Designing a minibinder for a nematode NR LBD domain-containing protein

A phenylalanine on a short, exposed strand marks this site, where open backbone runs beside a hydrophobic surface of helices and proline-containing loops. The target is an NR LBD domain-containing protein from Rhabditida, possibly a single domain of it. All structures and binding outcomes here are predicted by computation, and none is measured.

The target sequence is: MGREKDVSTRLIRPTIPEFDISRLLLFVERWDPDWEHDASIKIFDEGIAQYMLTDIESHYKYMAALILSKPSLRCRLVDKEPDDILDAEGNRITLVRRFRPAFV

The starting binder, 69 residues long, is: QREELLEEFLKASAKPKDKVAKKLKKKFIKEPISRNPKKMPIEELFNFLVEFLYENRGLFKEEEEEEEQ

A model of the two together, with the target as the first chain:
């Protein structure tokens, strides 16, 4: 069981190479205030105050939170670094090895 | 009658996310994307969002000022 932690949004990085724009707009448009606090966004601690997103839904919630200028998110820390992420079609997604957002 | 007034009050308190979503949709439509598929590479998306957030950097400040008033 992973524990929960409040993490600055700037310390979280995405790991998928592309986003579906329609889906992203839907998450922004139908943002649920609970997502900021319910620890439904899952991350893995990479050390040195950096966290990687571990699943597709967490990516869309995170991106929506960035767009809506949320400064921090209550996240769930998972124990295992993700190897593969499967999209909705079952295709294996090659994780982005090194990408750090430059919003600041 | 009371129910109708309550519904109009809830509508009048539209959330900031609706305003942000509308501006974001306009930016995607206004600026043609060379691949113009429904999917955008993460590097391109973040460049787009940096520009969007900069252009709208006062959006949340203006709403906060109105709420303080």
């Amino acid at each position: 069981m992973g524990r929960e932690k409040d993490v600055s949004t700037r310390l979280i990085r995405p790991t998928i190479p592309e986003f579906d724009i329609s889906r992203l707009l839907l998450f922004v448009e139908r943002w649920d205030p609970d997502w900021e606090h319910d620890a439904s966004i899952k991350i893995f601690d990479e050390g040195i105050a950096q966290y990687m997103l571990t699943d597709i839904e967490s990516h869309y919630k995170y991106m929506a939170a960035l767009i809506l200028s949320k400064p921090s998110l209550r996240c769930r820390l998972v124990d295992k670094e993700p190897d593969d992420i499967l999209d909705a079609e079952g295709n294996r997604i090659t994780l982005v090895r090194r990408f750090r957002p430059a919003f600041v | 009658q009371r129910e109708e007034l309550l519904e109009e009050f809830l509508k009048a308190s539209a959330k900031p996310k609706d305003k942000v979503a509308k501006k974001l949709k306009k930016k995607f439509i206004k600026e043609p994307i060379s691949r113009n598929p429904k999917k955008m590479p993460i590097e391109e998306l973040f460049n787009f969002l940096v520009e969007f957030l900069y252009e709208n950097r006062g959006l949340f400040k203006e709403e906060e000022e109105e709420e303080e008033q």

The binder's second helix lies against the target's Leu25, Glu29 and Leu68. A short binder strand pairs with the target's backbone at Phe19, and the third helix covers a hydrophobic patch that includes the target's Pro14, Met63, Ile67 and Phe99. Substitutions are always in the binder, and each variant is compared with the parent, the best design so far.

The first variant changes glutamate 3 to lysine and leucine 53 to lysine. Glu3 has no steady contact, while Leu53 rests on the target's Ile67 and Phe103. Predicted binding is improved, and this becomes the parent. Lys53 still lies against Ile67 and hydrogen bonds to the target's Ser69 and Leu66 backbone. A hydrocarbon stem with a polar tip plausibly suits this edge of the patch, although Lys3, which makes no steady contact, could also contribute. The binder's Lys17 gains a hydrogen bond to the target's Glu29 backbone.

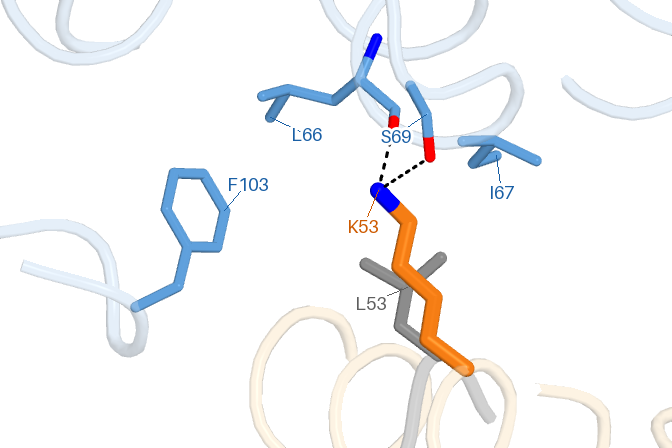
Leucine 53 to lysine near the target's Leu66, Ile67, Ser69 and Phe103, with the old side chain gray, the new one orange and target residues blue. Each close-up shows one of several predicted models, with close polar atoms joined by dashes; the discussion ignores those that don't recur across predictions.

Next comes alanine 12 to leucine, at a first-helix position with no lasting target contact. The variant is predicted to bind far worse, and no reliable complex emerges. Contacts do not explain this, but the larger side chain may disrupt packing between the binder's helices.

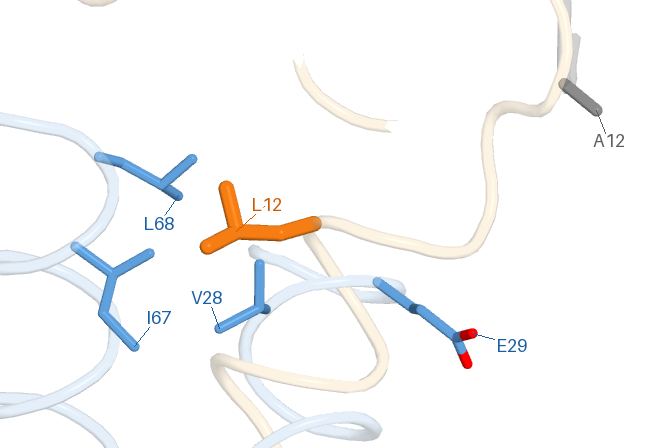
Alanine 12 to leucine, laid onto the parent's pose, with the target's Val28, Glu29, Ile67 and Leu68.

Aspartate 18 to threonine alters a loop residue that only grazes the target's Glu29. Predicted binding is essentially unchanged, and the parent stays. Thr18 makes no steady contact, and the binder's Lys17 loses its hydrogen bond, which suggests that this bond matters little.

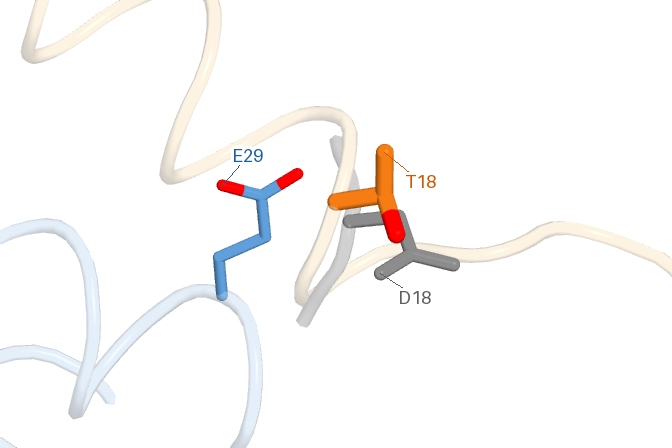
Aspartate 18 to threonine beside the target's Glu29.

Lysine 15 to serine is paired with lysine 53 to leucine. Lys15 has no steady partner, whereas Lys53 engages the target's Leu66, Ile67 and Ser69. The modelled interaction gets weaker. Ser15 stays clear of the target, and Leu53 retains only the Ile67 contact. Losing the hydrogen bonds is the likely cost, consistent with the first variant, though neither tests position 53 alone.

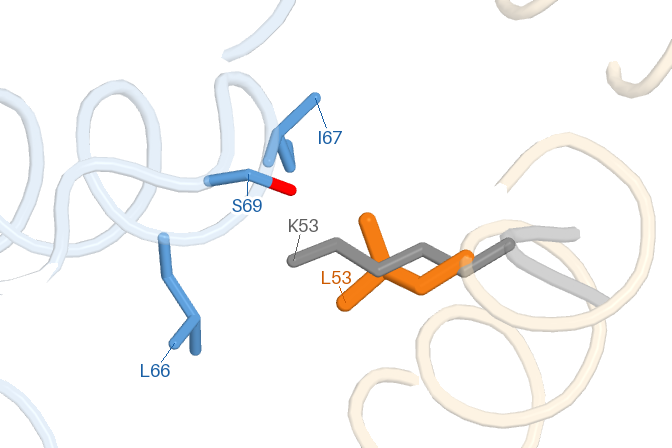
Lysine 53 to leucine with the target's Leu66, Ile67 and Ser69.

On the binder's strand, lysine 39 to arginine replaces a residue that leans on the target's Glu18 and forms a salt bridge with it. Predicted binding stays about the same, so the parent is retained. Arg39 reproduces both interactions, suggesting that either long, positive side chain serves. The Lys17 hydrogen bond again disappears without evident cost.

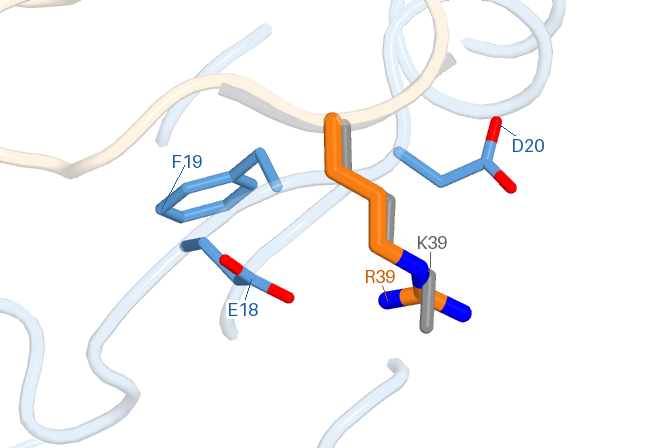
Lysine 39 to arginine alongside the target's Glu18, Phe19 and Asp20.

The next variant combines alanine 21 to valine, isoleucine 33 to lysine, isoleucine 42 to valine and lysine 53 to leucine. Ala21 touches the target's Glu29, Ile33 has no steady contact, and Lys53 has the partners just described. Ile42 sits against the target's Pro14, Pro17 and Phe99, with a backbone hydrogen bond to Pro17. Predicted binding is reduced. Val21 adds the target's Val28 and Val42 adds Phe19, while Lys33 makes no steady contact. Leu53 again lacks lysine's hydrogen bonds, making it a reasonable suspect, but the effects cannot be separated.

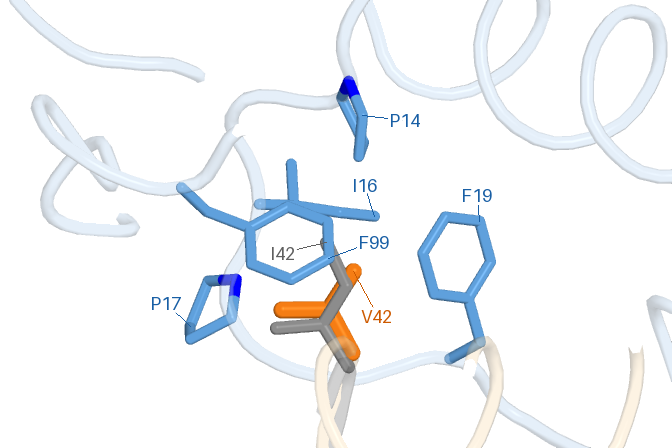
Isoleucine 42 to valine among the target's Pro14, Ile16, Pro17, Phe19 and Phe99.

Lysine 38 to arginine comes with phenylalanine 46 to proline. Lys38 makes a backbone hydrogen bond to the target's Ile21, and Phe46 nestles among the target's Pro14, Met63, Leu66, Phe99 and Pro101. Predicted binding is weaker, with no trustworthy placement of the binder. Proline is the more probable cause, since it removes the aromatic ring and lacks the amide hydrogen that a helix needs, though the arginine is not tested separately.

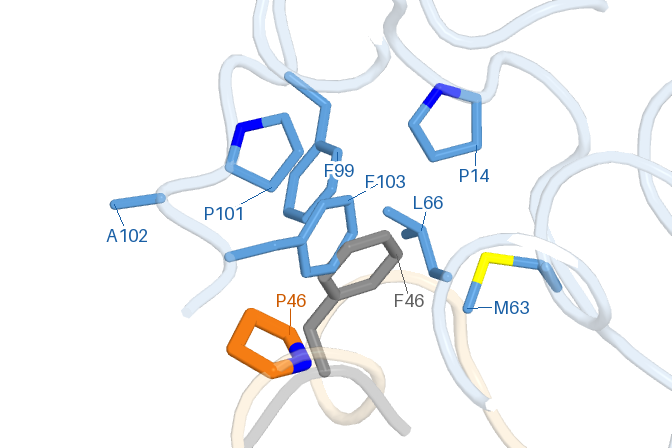
Phenylalanine 46 to proline, with the target's Pro14, Met63, Leu66, Phe99, Pro101 and Phe103.

Alanine 21 to serine adds a hydroxyl to a second-helix residue touching the target's Glu29. Predicted binding is about level with the parent, which stays. Ser21 keeps that contact without gaining a hydrogen bond, so the two small side chains appear interchangeable here.

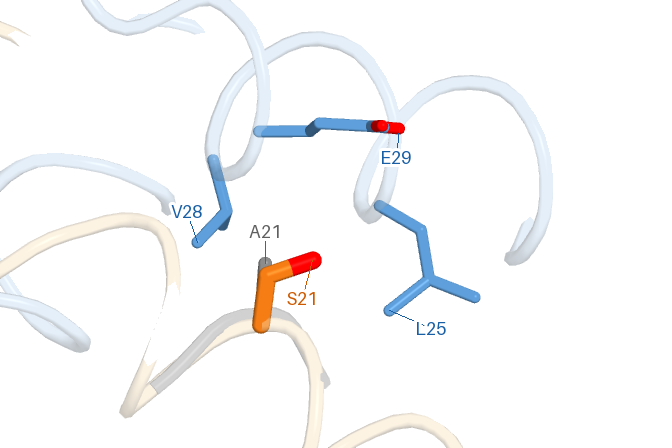
Alanine 21 to serine near the target's Leu25, Val28 and Glu29.

Another variant carries proline 32 to alanine, proline 37 to valine, isoleucine 42 to valine and glutamate 68 to leucine. Of the old residues, only Ile42 steadily touches the target, at Pro14, Pro17 and Phe99. This design is predicted to bind better and becomes the parent, with all its substitutions carried forward. Ala32 meets the target's Leu25, Val37 brushes Ile21, and Val42 adds Phe19, while the binder's Leu68 has no steady contact.

The binder also shifts: its Lys17 leaves the target's Trp31, Glu29 and Leu68, and its Lys25 settles against the target's Val28 and Glu29, hydrogen bonding to the latter's backbone. Removing prolines may let the second helix and following loop seat better, but no single substitution can take the credit. Val42, notably, also appears in an earlier variant with weaker predicted binding.

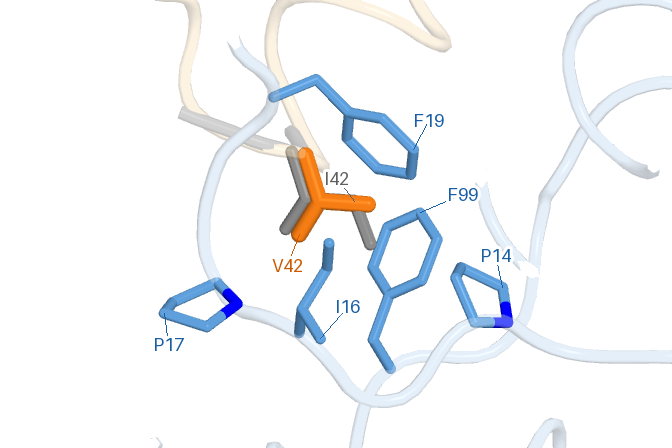
Isoleucine 42 to valine, with the target's Pro14, Ile16, Pro17, Phe19 and Phe99.

Aspartate 18 to alanine, alanine 21 to isoleucine, glutamate 43 to leucine and leucine 45 to histidine are then made together. In this parent, Asp18 forms a salt bridge with the target's Lys70, and Ala21 skims the target's Leu68 and Lys70. Glu43 rests on the target's Phe99, and Leu45 on its Phe19, Leu24 and Met63. Predicted binding is greatly reduced, and the complex has no dependable arrangement. Putting polar histidine among hydrophobic residues is a plausible cause, but the lost salt bridge or the other substitutions may share the blame.

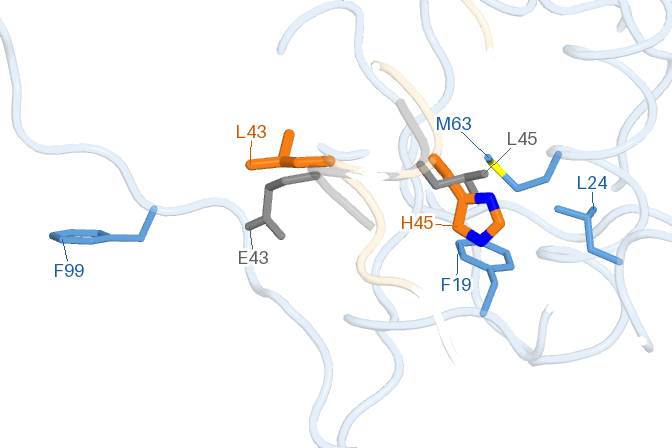
Leucine 45 to histidine and glutamate 43 to leucine, with the target's Phe19, Leu24, Met63 and Phe99.

Lysine 38 to histidine revisits the loop residue whose backbone bonds to the target's Ile21. The modelled interaction is much the same, and the parent remains. His38 preserves the bond, as expected of a contact that needs no particular side chain.

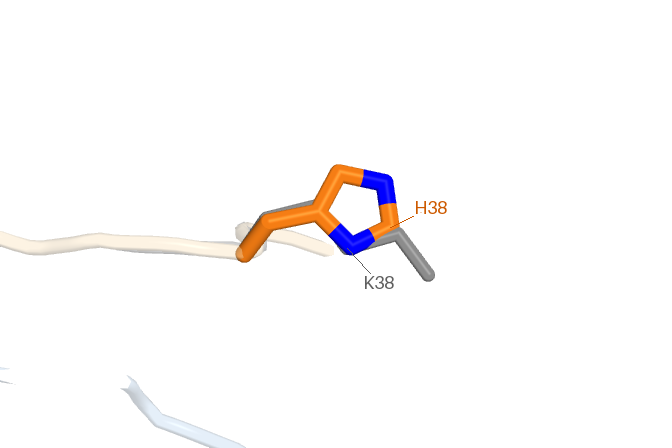
Lysine 38 to histidine, with no target residue close enough to be drawn.

In the third helix, leucine 49 to arginine changes a residue lying on the target's Leu66 and Ile67. Predicted binding is far weaker, and the binder finds no convincing position. This hydrophobic surface probably cannot accommodate a long, charged side chain.

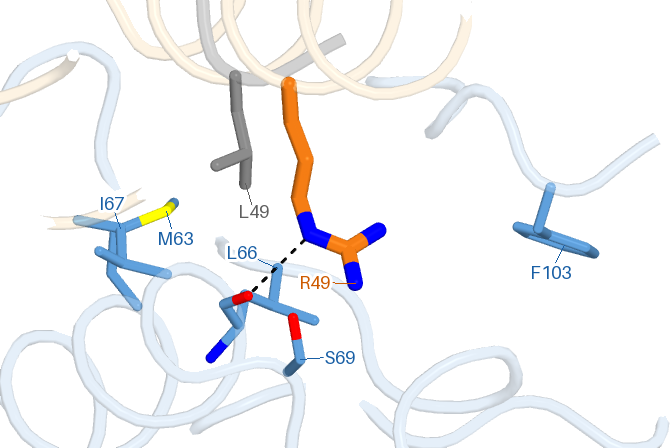
Leucine 49 to arginine, with the target's Met63, Leu66, Ile67, Ser69 and Phe103.

Methionine 40 to arginine alters the strand residue that pairs with the target's Phe19 backbone and lies against its Ile21. The variant is predicted to bind much worse. Arg40 keeps both interactions, so its contacts alone do not explain the drop, although the binder's neighboring Lys39 stops leaning on the target's Glu18. A charge beside hydrophobic Ile21 may be costly, or methionine may help hold the binder's fold.

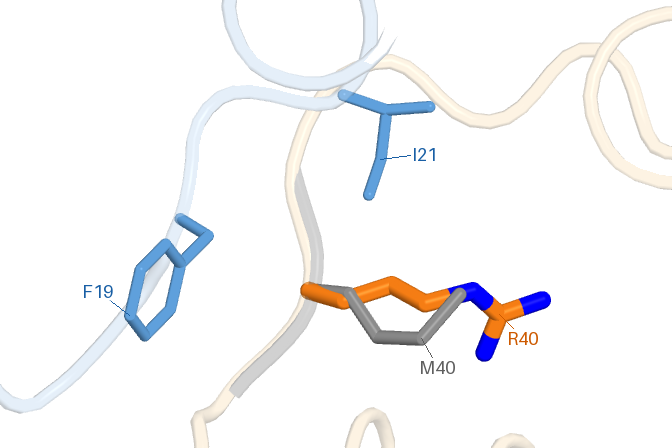
Methionine 40 to arginine next to the target's Phe19 and Ile21.

Phenylalanine 46 to tyrosine adds a hydroxyl to the ring surrounded by the target's Pro14, Tyr62, Met63, Leu66, Phe99, Pro101 and Phe103. Predicted binding is stronger, and the variant becomes the parent. Tyr46 keeps most of that packing, exchanges Phe103 for Val104 and hydrogen bonds to Tyr62. The binder's Leu49 and Lys53 also reach Val104. The gain probably comes from satisfying a polar partner while still filling the pocket.

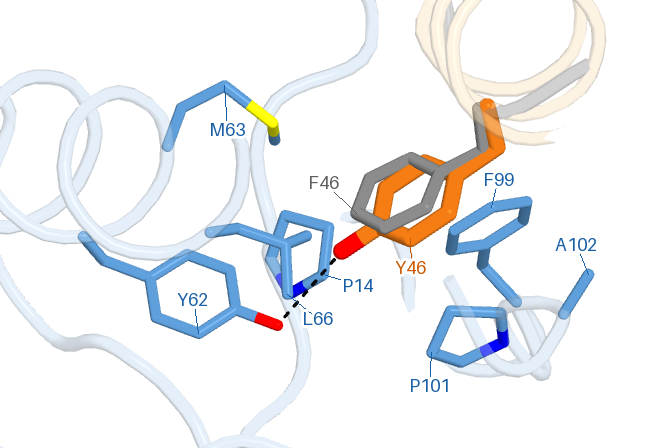
Phenylalanine 46 to tyrosine among the target's Pro14, Tyr62, Met63, Leu66, Phe99 and Pro101.

Isoleucine 33 to leucine accompanies leucine 49 to valine. Ile33 hardly reaches the target's Leu25, while Leu49 contacts the target's Ile67 and Val104. The modelled interaction weakens. Leu33 now rests on Leu25, and Val49 trades Val104 for Leu66. The binder's Lys53 loses its hydrogen bond to Ser69 and its packing against Ile67 and Val104. Valine, shorter and less suited to helices, may unsettle this stretch, though Leu33 cannot be excluded.

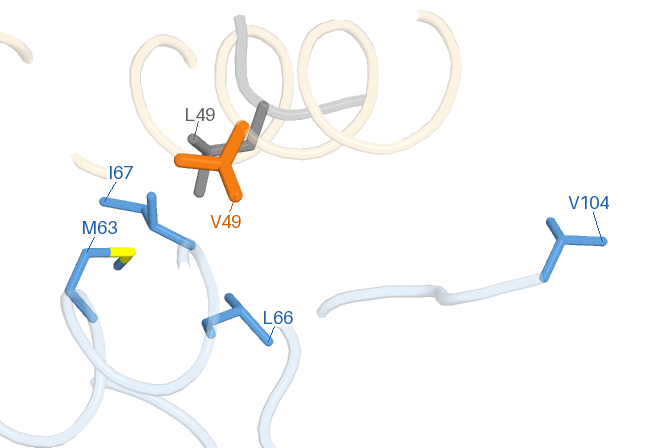
Leucine 49 to valine with the target's Met63, Leu66, Ile67 and Val104.

Valine 50 to isoleucine enlarges a residue in light contact with the target's Ala102, Phe103 and Val104. Predicted binding is reduced. Ile50 touches them just as lightly, and the binder's Leu49 loses Val104, so the added bulk may displace the target's tail without packing any better.

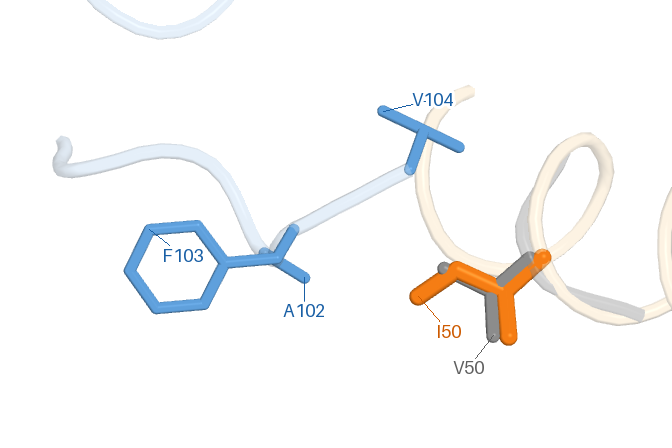
Valine 50 to isoleucine beside the target's Ala102, Phe103 and Val104.

The best design overall is the Tyr46 variant, which is predicted to bind far better than the start. It also carries Lys3, Ala32, Val37, Val42, Lys53 and Leu68, and its interface is modelled with confidence.

Its sequence is: QRKELLEEFLKASAKPKDKVAKKLKKKFIKEAISRNVKKMPVEELYNFLVEFKYENRGLFKEEEEEELQ

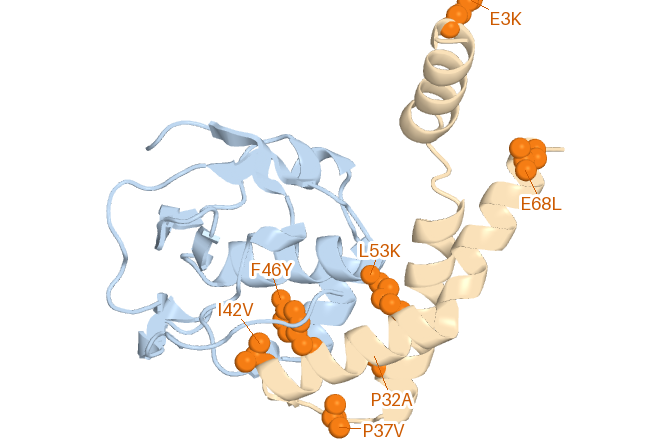
The whole final complex, with the target pale blue, the binder pale orange and side chains that differ from the start as orange spheres.

The predictions favor a binder whose third helix fills the hydrophobic patch. Position 46 wants an aromatic ring, preferably tyrosine to bond with the target's Tyr62. Hydrophobic residues suit the surrounding positions, with valine at 42, leucine at 45 and 49, and valine rather than isoleucine at 50. At the edge, lysine at 53 appears preferable to leucine because it can bond to the target's Ser69 and Leu66 backbone.

Along the strand, the models favor backbone hydrogen bonds from positions 38, 40 and 42, a positive side chain at 39 facing the target's Glu18, and methionine at 40. On the second helix, the binder's Phe28, Ile29 and Ala32 together cover the target's Leu25 and Val28, and a small residue suffices at 21. The predictions argue against arginine at 40 or 49 and leucine at 12 and, less certainly, against histidine at 45, proline at 46 and valine at 49.